Minibinder variants against a Thermococcus PIN domain protein

The target is a putative nucleic acid-binding protein from Thermococcus that contains a PIN domain.

Target sequence: MIVIDASVLAKYVLIEPGWEEVEKLLMGDAVSLDYALAEVSNALWKHHVLYGEISREEFERRSKVIDFLPNVILLEDGTNYLTEAGKIAVEHRIPIYDALYIAQALKYGKLATADEKQGKIAEKLGVEVVYL

Starting binder sequence: GPEEAMKALIDSLKELAGKLAKLHKDATDPDLADKVRKQIAFALRGINKLEDIIEDGEAGTPEGKAEYERVKADFDRIFAAYKRLVAEYKRLNQ

Predicted starting complex, target first:
């Protein structure tokens, strides 16, 4: 099992370079959090509203791909990780939302992330990290 | 035109993914559920490939047309797999 954080799932949904490698992870034993769906939706929203990089039509088409993610990857209830995430967030001075994926990755031993800061914290805690 | 053909194939892949998602919801056997999950992932891969070509403005190029034909072949394979997985579901629920 490898934990895939929102940064990696966003690559897949936004069709960013490396999305094919994310697809390979999804075909294996991948896990994430229910919160990831909202975060990826927000990333898509930013690319339309804030960055102007995708049209409204593209936003709507990509949003439908998100609807299928629960059928492709195991999504765990993020509330199951709140106590451990709180400890990590305080100790490493990061937002709870980021710490949730690290807490999940402590359970499974592996994290895939596109965020170097996130990955370094996970490595310090003994998690094997795949950077995308 | 080539772009409109790709959009139609995307729509067909989304419809097939929807049928697979309904089967996935009903599939209590873990091995069957995993097979269905993988077919959904294959449908999404096809969608992403075509969307990437459309966004790059390459639908009408020789490379774009070749990729369209590969994804169309993938659609046929996924549809055939869907029919087999429905039959497997029915056998498991006899």
């Amino acid at each position: 099992m490898i934990v895939i954080d929102a940064s990696v799932l966003a690559k897949y949904v936004l069709i960013e370079p490396g999305w094919e490698e994310v697809e390979k992870l999804l075909m294996g034993d991948a896990v994430s959090l229910d919160y990831a769906l909202a975060e990826v939706s927000n990333a898509l929203w930013k690319h339309h509203v804030l960055y102007g990089e995708i049209s409204r039509e593209e936003f709507e088409r990509r949003s439908k791909v998100i609807d299928f993610l629960p059928n492709v990857i195991l999504l765990e209830d993020g509330t199951n990780y709140l106590t451990e995430a709180g400890k990590i967030a305080v100790e490493h001075r990061i937002p709870i939302y980021d710490a949730l994926y690290i807490a999940q990755a402590l359970k499974y031993g592996k994290l895939a992330t596109a965020d170097e800061k996130q990955g370094k914290i996970a490595e310090k805690l003994g998690v094997e990290v795949v950077y995308l | 035109g080539p772009e409109e053909a790709m959009k139609a194939l995307i729509d067909s892949l989304k419809e097939l993914a929807g049928k697979l998602a309904k089967l996935h919801k009903d599939a209590t056997d873990p091995d069957l559920a995993d097979k269905v999950r993988k077919q959904i992932a294959f449908a999404l891969r096809g969608i992403n490939k075509l969307e990437d070509i459309i966004e790059d403005g390459e639908a009408g190029t020789p490379e774009g047309k070749a990729e369209y034909e590969r994804v169309k072949a993938d659609f046929d394979r996924i549809f055939a797999a869907y029919k087999r997985l429905v039959a497997e579901y029915k056998r498991l629920n006899q």

All structures here, and every judgment of whether a replacement helps, harms or preserves binding, are computed rather than measured.

Step 1 replaces A with K at position 41, in the binder's second helix. The variant is predicted to perform far worse against the target than the starting design. A41 only grazes target Y12, E23, M27 and V72. The lysine presses against L26, M27 and V72 and hydrogen bonds to the L26 backbone, while binder R37 loses its bonds to the backbone of those same residues. A charge probably suits this largely nonpolar spot poorly and displaces the arginine. A41 stays.

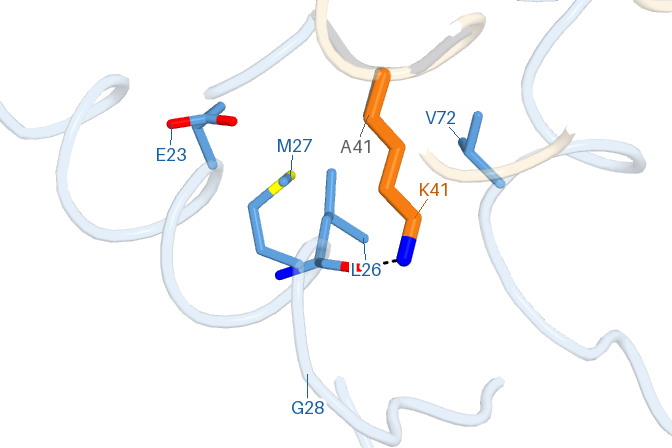
A to K at position 41, with the old side chain in gray, the new one in orange, and target E23, L26, M27, G28 and V72 in blue. Throughout, dashed lines are the polar contacts of just the one model drawn; the discussion ignores those that don't recur across predictions.

Step 2, E to K at position 51 in the second helix, is expected to make the design bind far worse. E51 lies against target I15 and forms a salt bridge with R61. With lysine, the binder cannot be placed reliably on the target, plausibly because attraction to R61 turns into repulsion. The replacement is dropped.

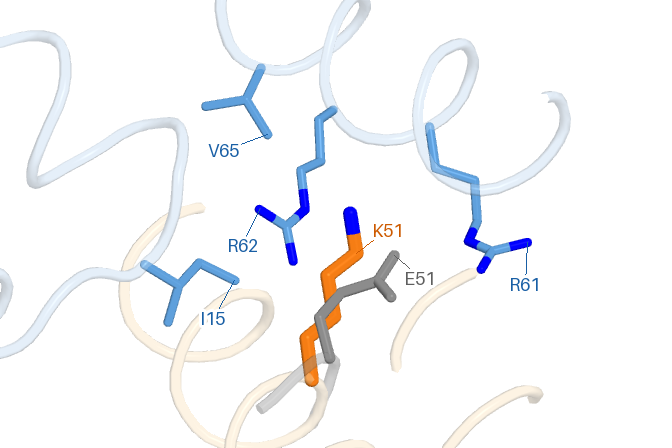
E to K at position 51, with target I15, R61, R62 and V65.

Step 3 is N to K at position 48, one turn earlier, and its predicted consequence is greatly weakened binding. N48 rests on target I15 and W19 and hydrogen bonds to R62 and the Y12 backbone. Lysine still touches I15 and W19 and bonds to Y12, but loses the link to R62. Binder L44 and R45 also come away from target Y12 and W19, respectively. A short, neutral amide seems a better neighbor for R62, and N48 stays.

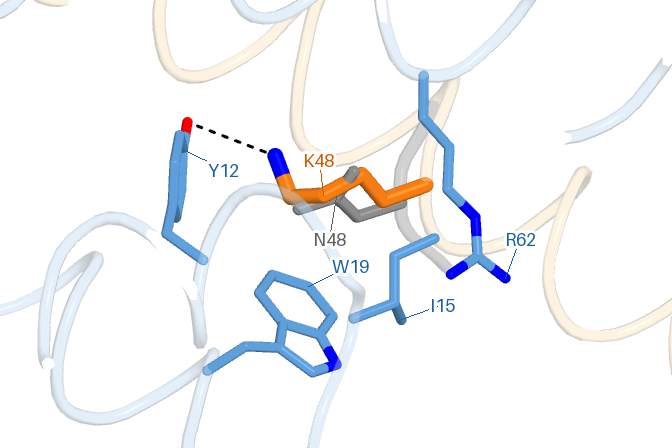
N to K at position 48, with target Y12, I15, W19 and R62.

Step 4 changes E to R at position 55, further along the second helix. This variant is expected to bind more avidly than the starting design. E55 sits near the like charge of target E58. Arginine removes that pairing and hydrogen bonds to the target backbone at I15, which apparently outweighs its own closeness to target R62. This becomes the best design so far.

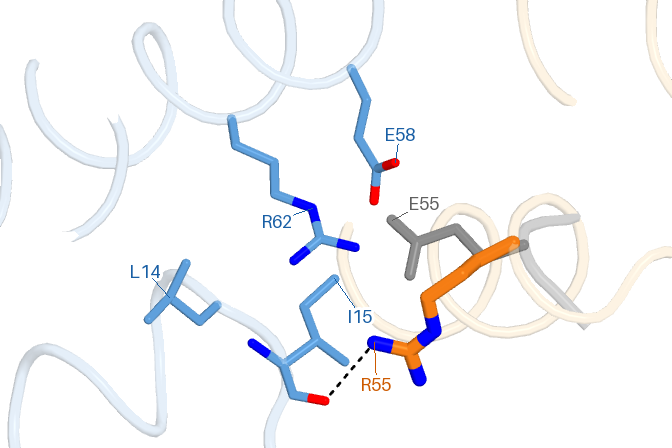
E to R at position 55, with target L14, I15, E58 and R62.

In step 5, A to S at position 21 in the first helix, the variant is predicted to perform on par with the best design so far. Alanine sits against target F68, whereas serine just brushes F68 and N71. The hydroxyl appears to add nothing useful, so A21 is kept.

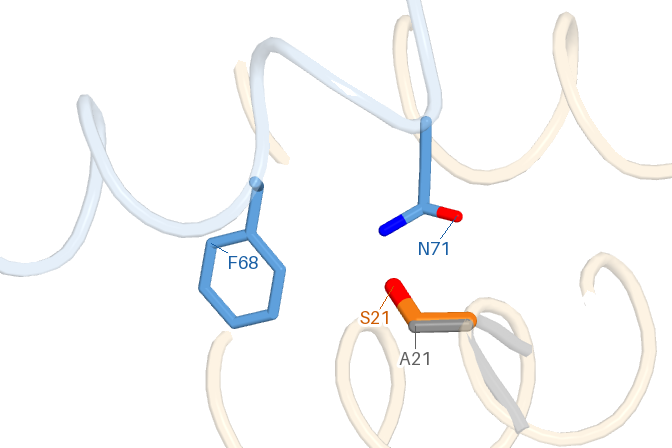
A to S at position 21, with target F68 and N71.

Step 6, D to K at position 52 in the second helix, is computed to make the design bind better. Both side chains lie on target I15, so the direct contact does not explain the gain. Nearby, binder E51 and R55 settle against target E58, the backbone bond from R55 moves from target I15 to L14, and binder L44 leaves target Y12. The gain may reflect this rearrangement or a better charge match. K52 is carried forward with R55.

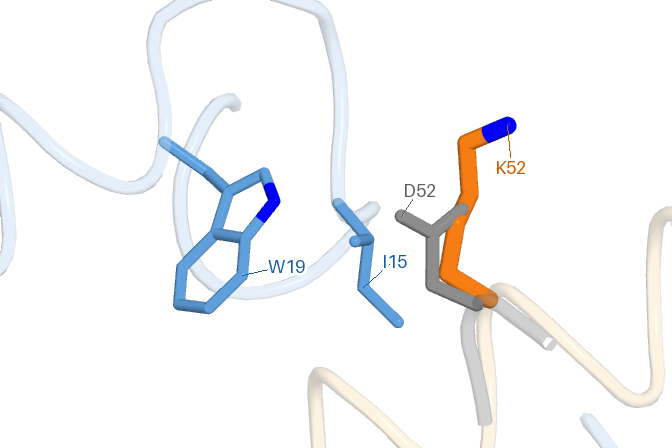
D to K at position 52, with target I15 and W19.

Step 7 combines A to Q at position 17 and L to K at position 44. The modelled consequence is greatly weakened binding. A17 in the first helix and L44 in the second both rest on target F68, and the variant has no dependable bound arrangement. Long polar or charged side chains probably suit this aromatic patch poorly, though the two effects cannot be separated. Neither replacement is kept.

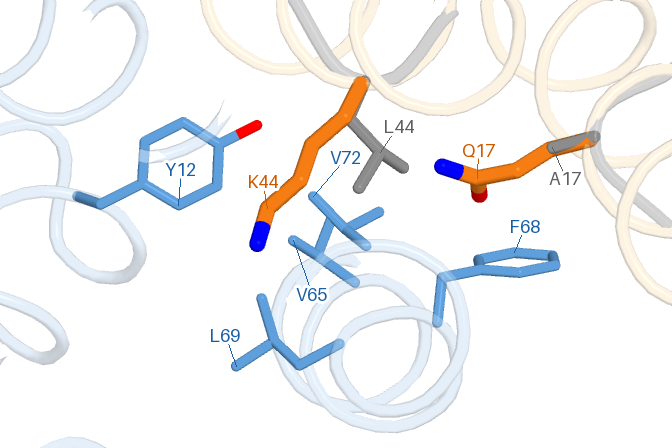
A to Q at position 17 and L to K at position 44, overlaid on the earlier design's pose, with target Y12, V65, F68, L69 and V72.

Step 8 pairs E to Q at position 51 with R to A at position 55. The variant is expected to bind less avidly than the best design so far. In that design, binder E51 forms a salt bridge with target R61, while binder R55 forms one with target E58 and bonds to the L14 backbone. Q51 and A55 only skim the surface, and binder N48 loses its hydrogen bond to target R62. The lost charge pairs are a likely cause, but neither replacement can be blamed alone. Both are dropped.

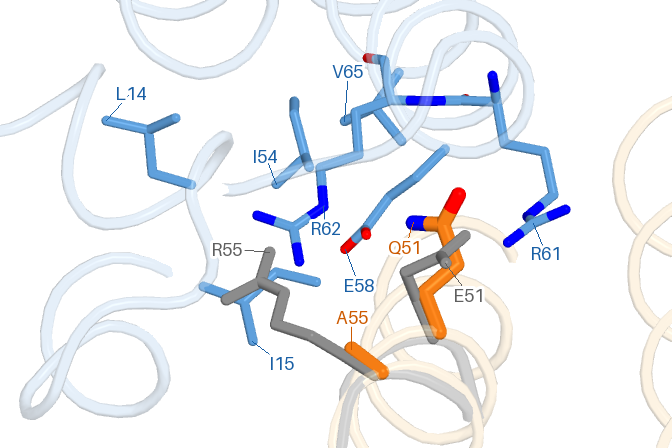
E to Q at position 51 and R to A at position 55, with target L14, I15, I54, E58, R61, R62 and V65.

Step 9 is K to N at position 25 in the first helix, and its predicted performance is level with the best design so far. K25 has no lasting contact with the target. Asparagine adds a hydrogen bond to target N71, and binder L44 regains target Y12. A bond at the rim may be worth little more than the bonds to water it replaces. K25 stays.

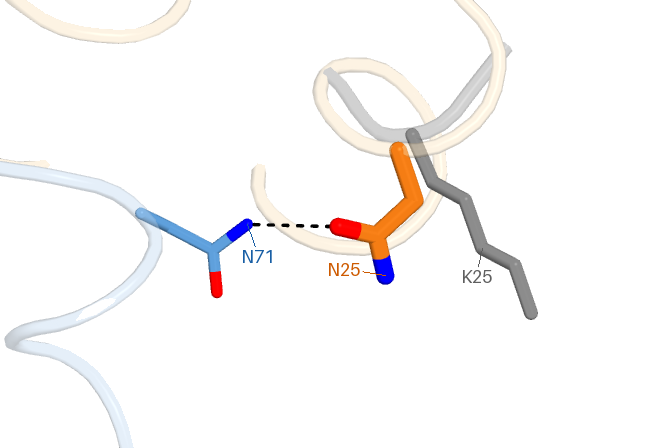
K to N at position 25, with target N71.

Step 10 makes two replacements in the second helix, K to F at position 38 and A to K at position 41, which together are predicted to make binding far worse. K38 lies on target M27, with A41 close by. The variant docks differently, with F38 against target L14, I15, I54, E58 and R62, and K41 in a salt bridge with target E53. Given step 1, these new contacts may simply reflect a poor fit at the original site. Neither replacement is carried forward.

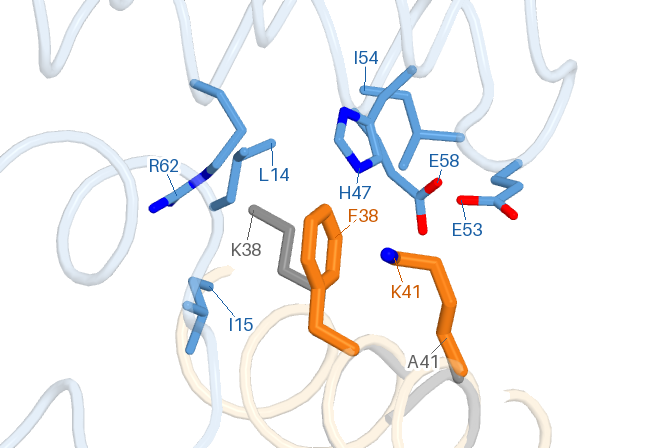
K to F at position 38 and A to K at position 41, with the old binder overlaid on the new pose beside target L14, I15, H47, E53, I54, E58 and R62.

Step 11 joins R to Y at position 37 with E to Q at position 51, and the computed result is much weaker binding. R37 hydrogen bonds to the target backbone at L26, M27, G28 and V72, while E51 pairs with target R61. No reliable placement emerges for the variant, perhaps because two widely spaced anchors on the second helix are disturbed at once. Both replacements are discarded.

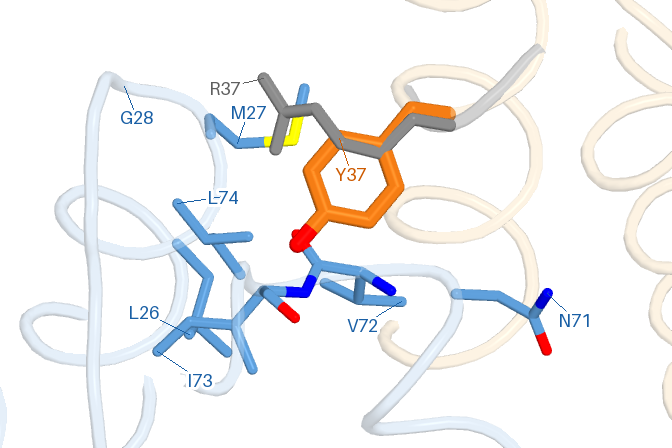
R to Y at position 37, overlaid on the earlier design's pose, with target L26, M27, G28, N71, V72, I73 and L74.

Step 12 changes G to A at position 18 in the first helix. The variant is expected to bind about as well as the best design so far. Glycine hardly reaches target F68, and alanine's methyl group makes fuller contact, but the added surface seems too small to matter. G18 stays.

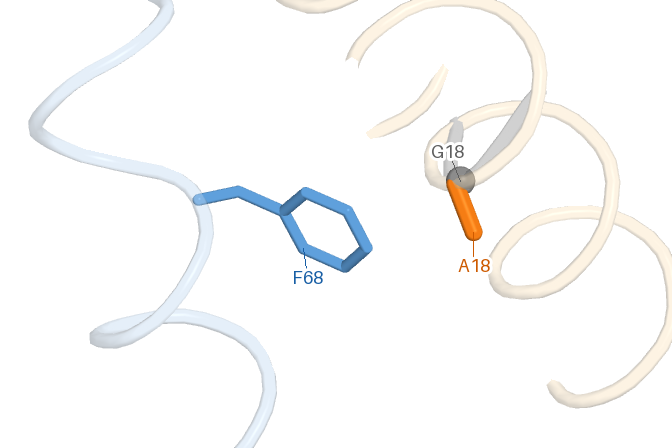
G to A at position 18, with target F68.

Step 13 is R to Y at position 37 alone, and the variant is predicted to perform far worse than the best design so far. Tyrosine lies against target L26, N71 and V72 and keeps backbone bonds to L26 and V72, but those to M27 and G28 are gone. A hydroxyl presumably cannot stand in for arginine's broad, charged set of hydrogen bond donors, even with extra packing. This replacement could by itself account for much of the loss in step 11. R37 is kept.

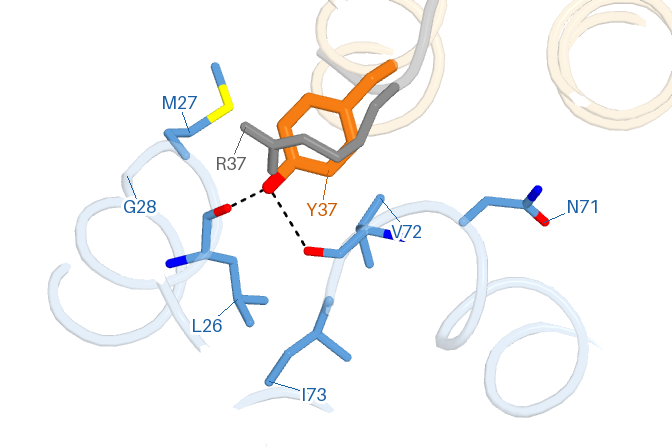
R to Y at position 37, with target L26, M27, G28, N71, V72 and I73.

Step 14 combines K to F at position 14 and A to I at position 41, which are predicted to make the design bind better. In the first helix, K14 touches only target K64, whereas F14 spreads over R61, K64, V65 and F68. I41 fits against target E23, L26, M27 and V72, a patch that alanine scarcely reaches. Binder L44 regains target Y12, while N48 loses its bond to the Y12 backbone. Added nonpolar packing is the likely benefit, and since position 41 accepts a larger residue, lysine's problem there is probably charge or shape. Both replacements are carried forward.

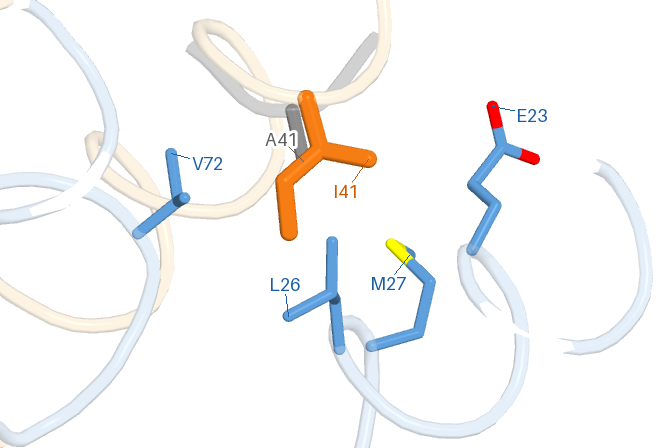
A to I at position 41, with target E23, L26, M27 and V72.

Step 15 is F to Q at position 14, and the predicted consequence is preserved binding. Glutamine gives up the ring's contacts with target R61, V65 and F68 and keeps only K64, while binder N48 recovers its bond to the target Y12 backbone. The ring thus looks dispensable. That points toward I41 as the source of the previous gain, although removing K14 from beside target K64 could also contribute. F14 stays.

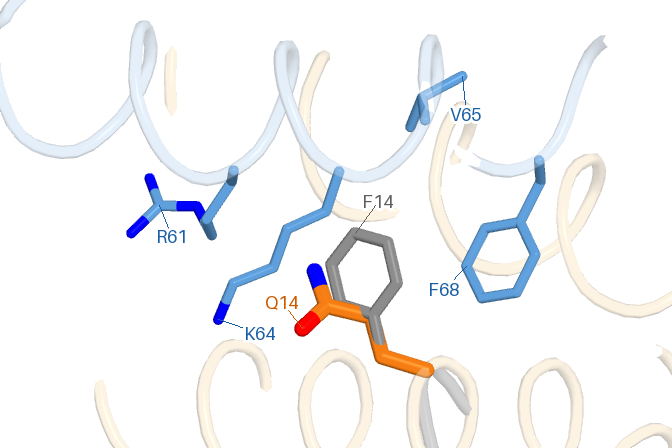
F to Q at position 14, with target R61, K64, V65 and F68.

Step 16 changes F to R at position 42 in the second helix. The variant is expected to bind about as well as the best design so far. Both side chains lean on target M27, so arginine's hydrocarbon stem may do the job of the ring. F42 is kept.

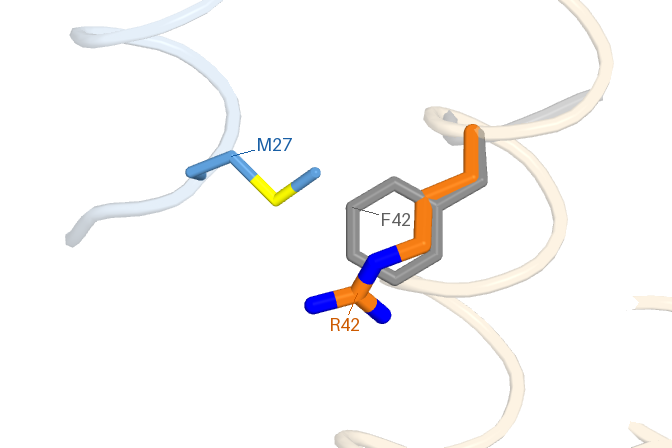
F to R at position 42, with target M27.

The best design overall comes from step 14 and is predicted to bind far better than the start, with a confidently modelled interface. It carries K to F at position 14, A to I at position 41, D to K at position 52 and E to R at position 55.

Final binder sequence: GPEEAMKALIDSLFELAGKLAKLHKDATDPDLADKVRKQIIFALRGINKLEKIIRDGEAGTPEGKAEYERVKADFDRIFAAYKRLVAEYKRLNQ

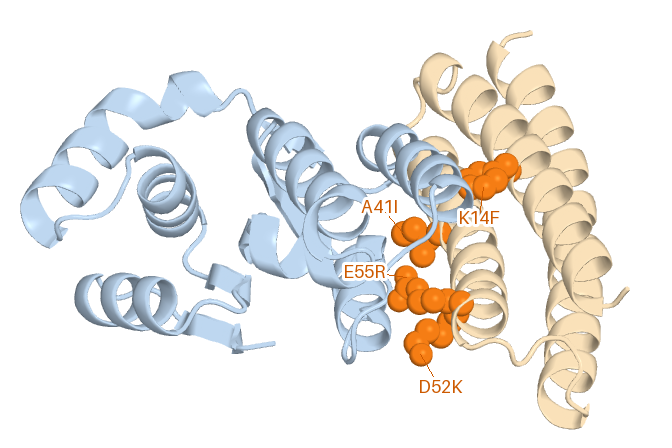
The final complex, with the target in pale blue, the binder in pale orange and the side chains that differ from the start as orange spheres.

Against this target, the predictions favor a second helix with a nonpolar middle between two polar anchors. One anchor is arginine at position 37, which bonds to the target backbone around L26, M27 and V72. In the middle, they favor isoleucine at 41 against target L26, M27 and V72, and leucine at 44 with alanine at 17 around target F68, although the evidence for these comes from paired replacements. The other anchor combines asparagine at 48 bonding to target R62, glutamate at 51 pairing with target R61 and R62, and positive residues in place of acidic ones at 52 and 55, by target I15 and E58.

The predictions disfavor lysine at binder positions 41, 48 or 51, tyrosine at 37, glutamine at 17 together with lysine at 44, and removing the charges at 51 and 55 together. Positions 14, 18, 21, 25 and 42 each tolerate an alternative with little predicted change, so an extra contact there does not necessarily make a better design.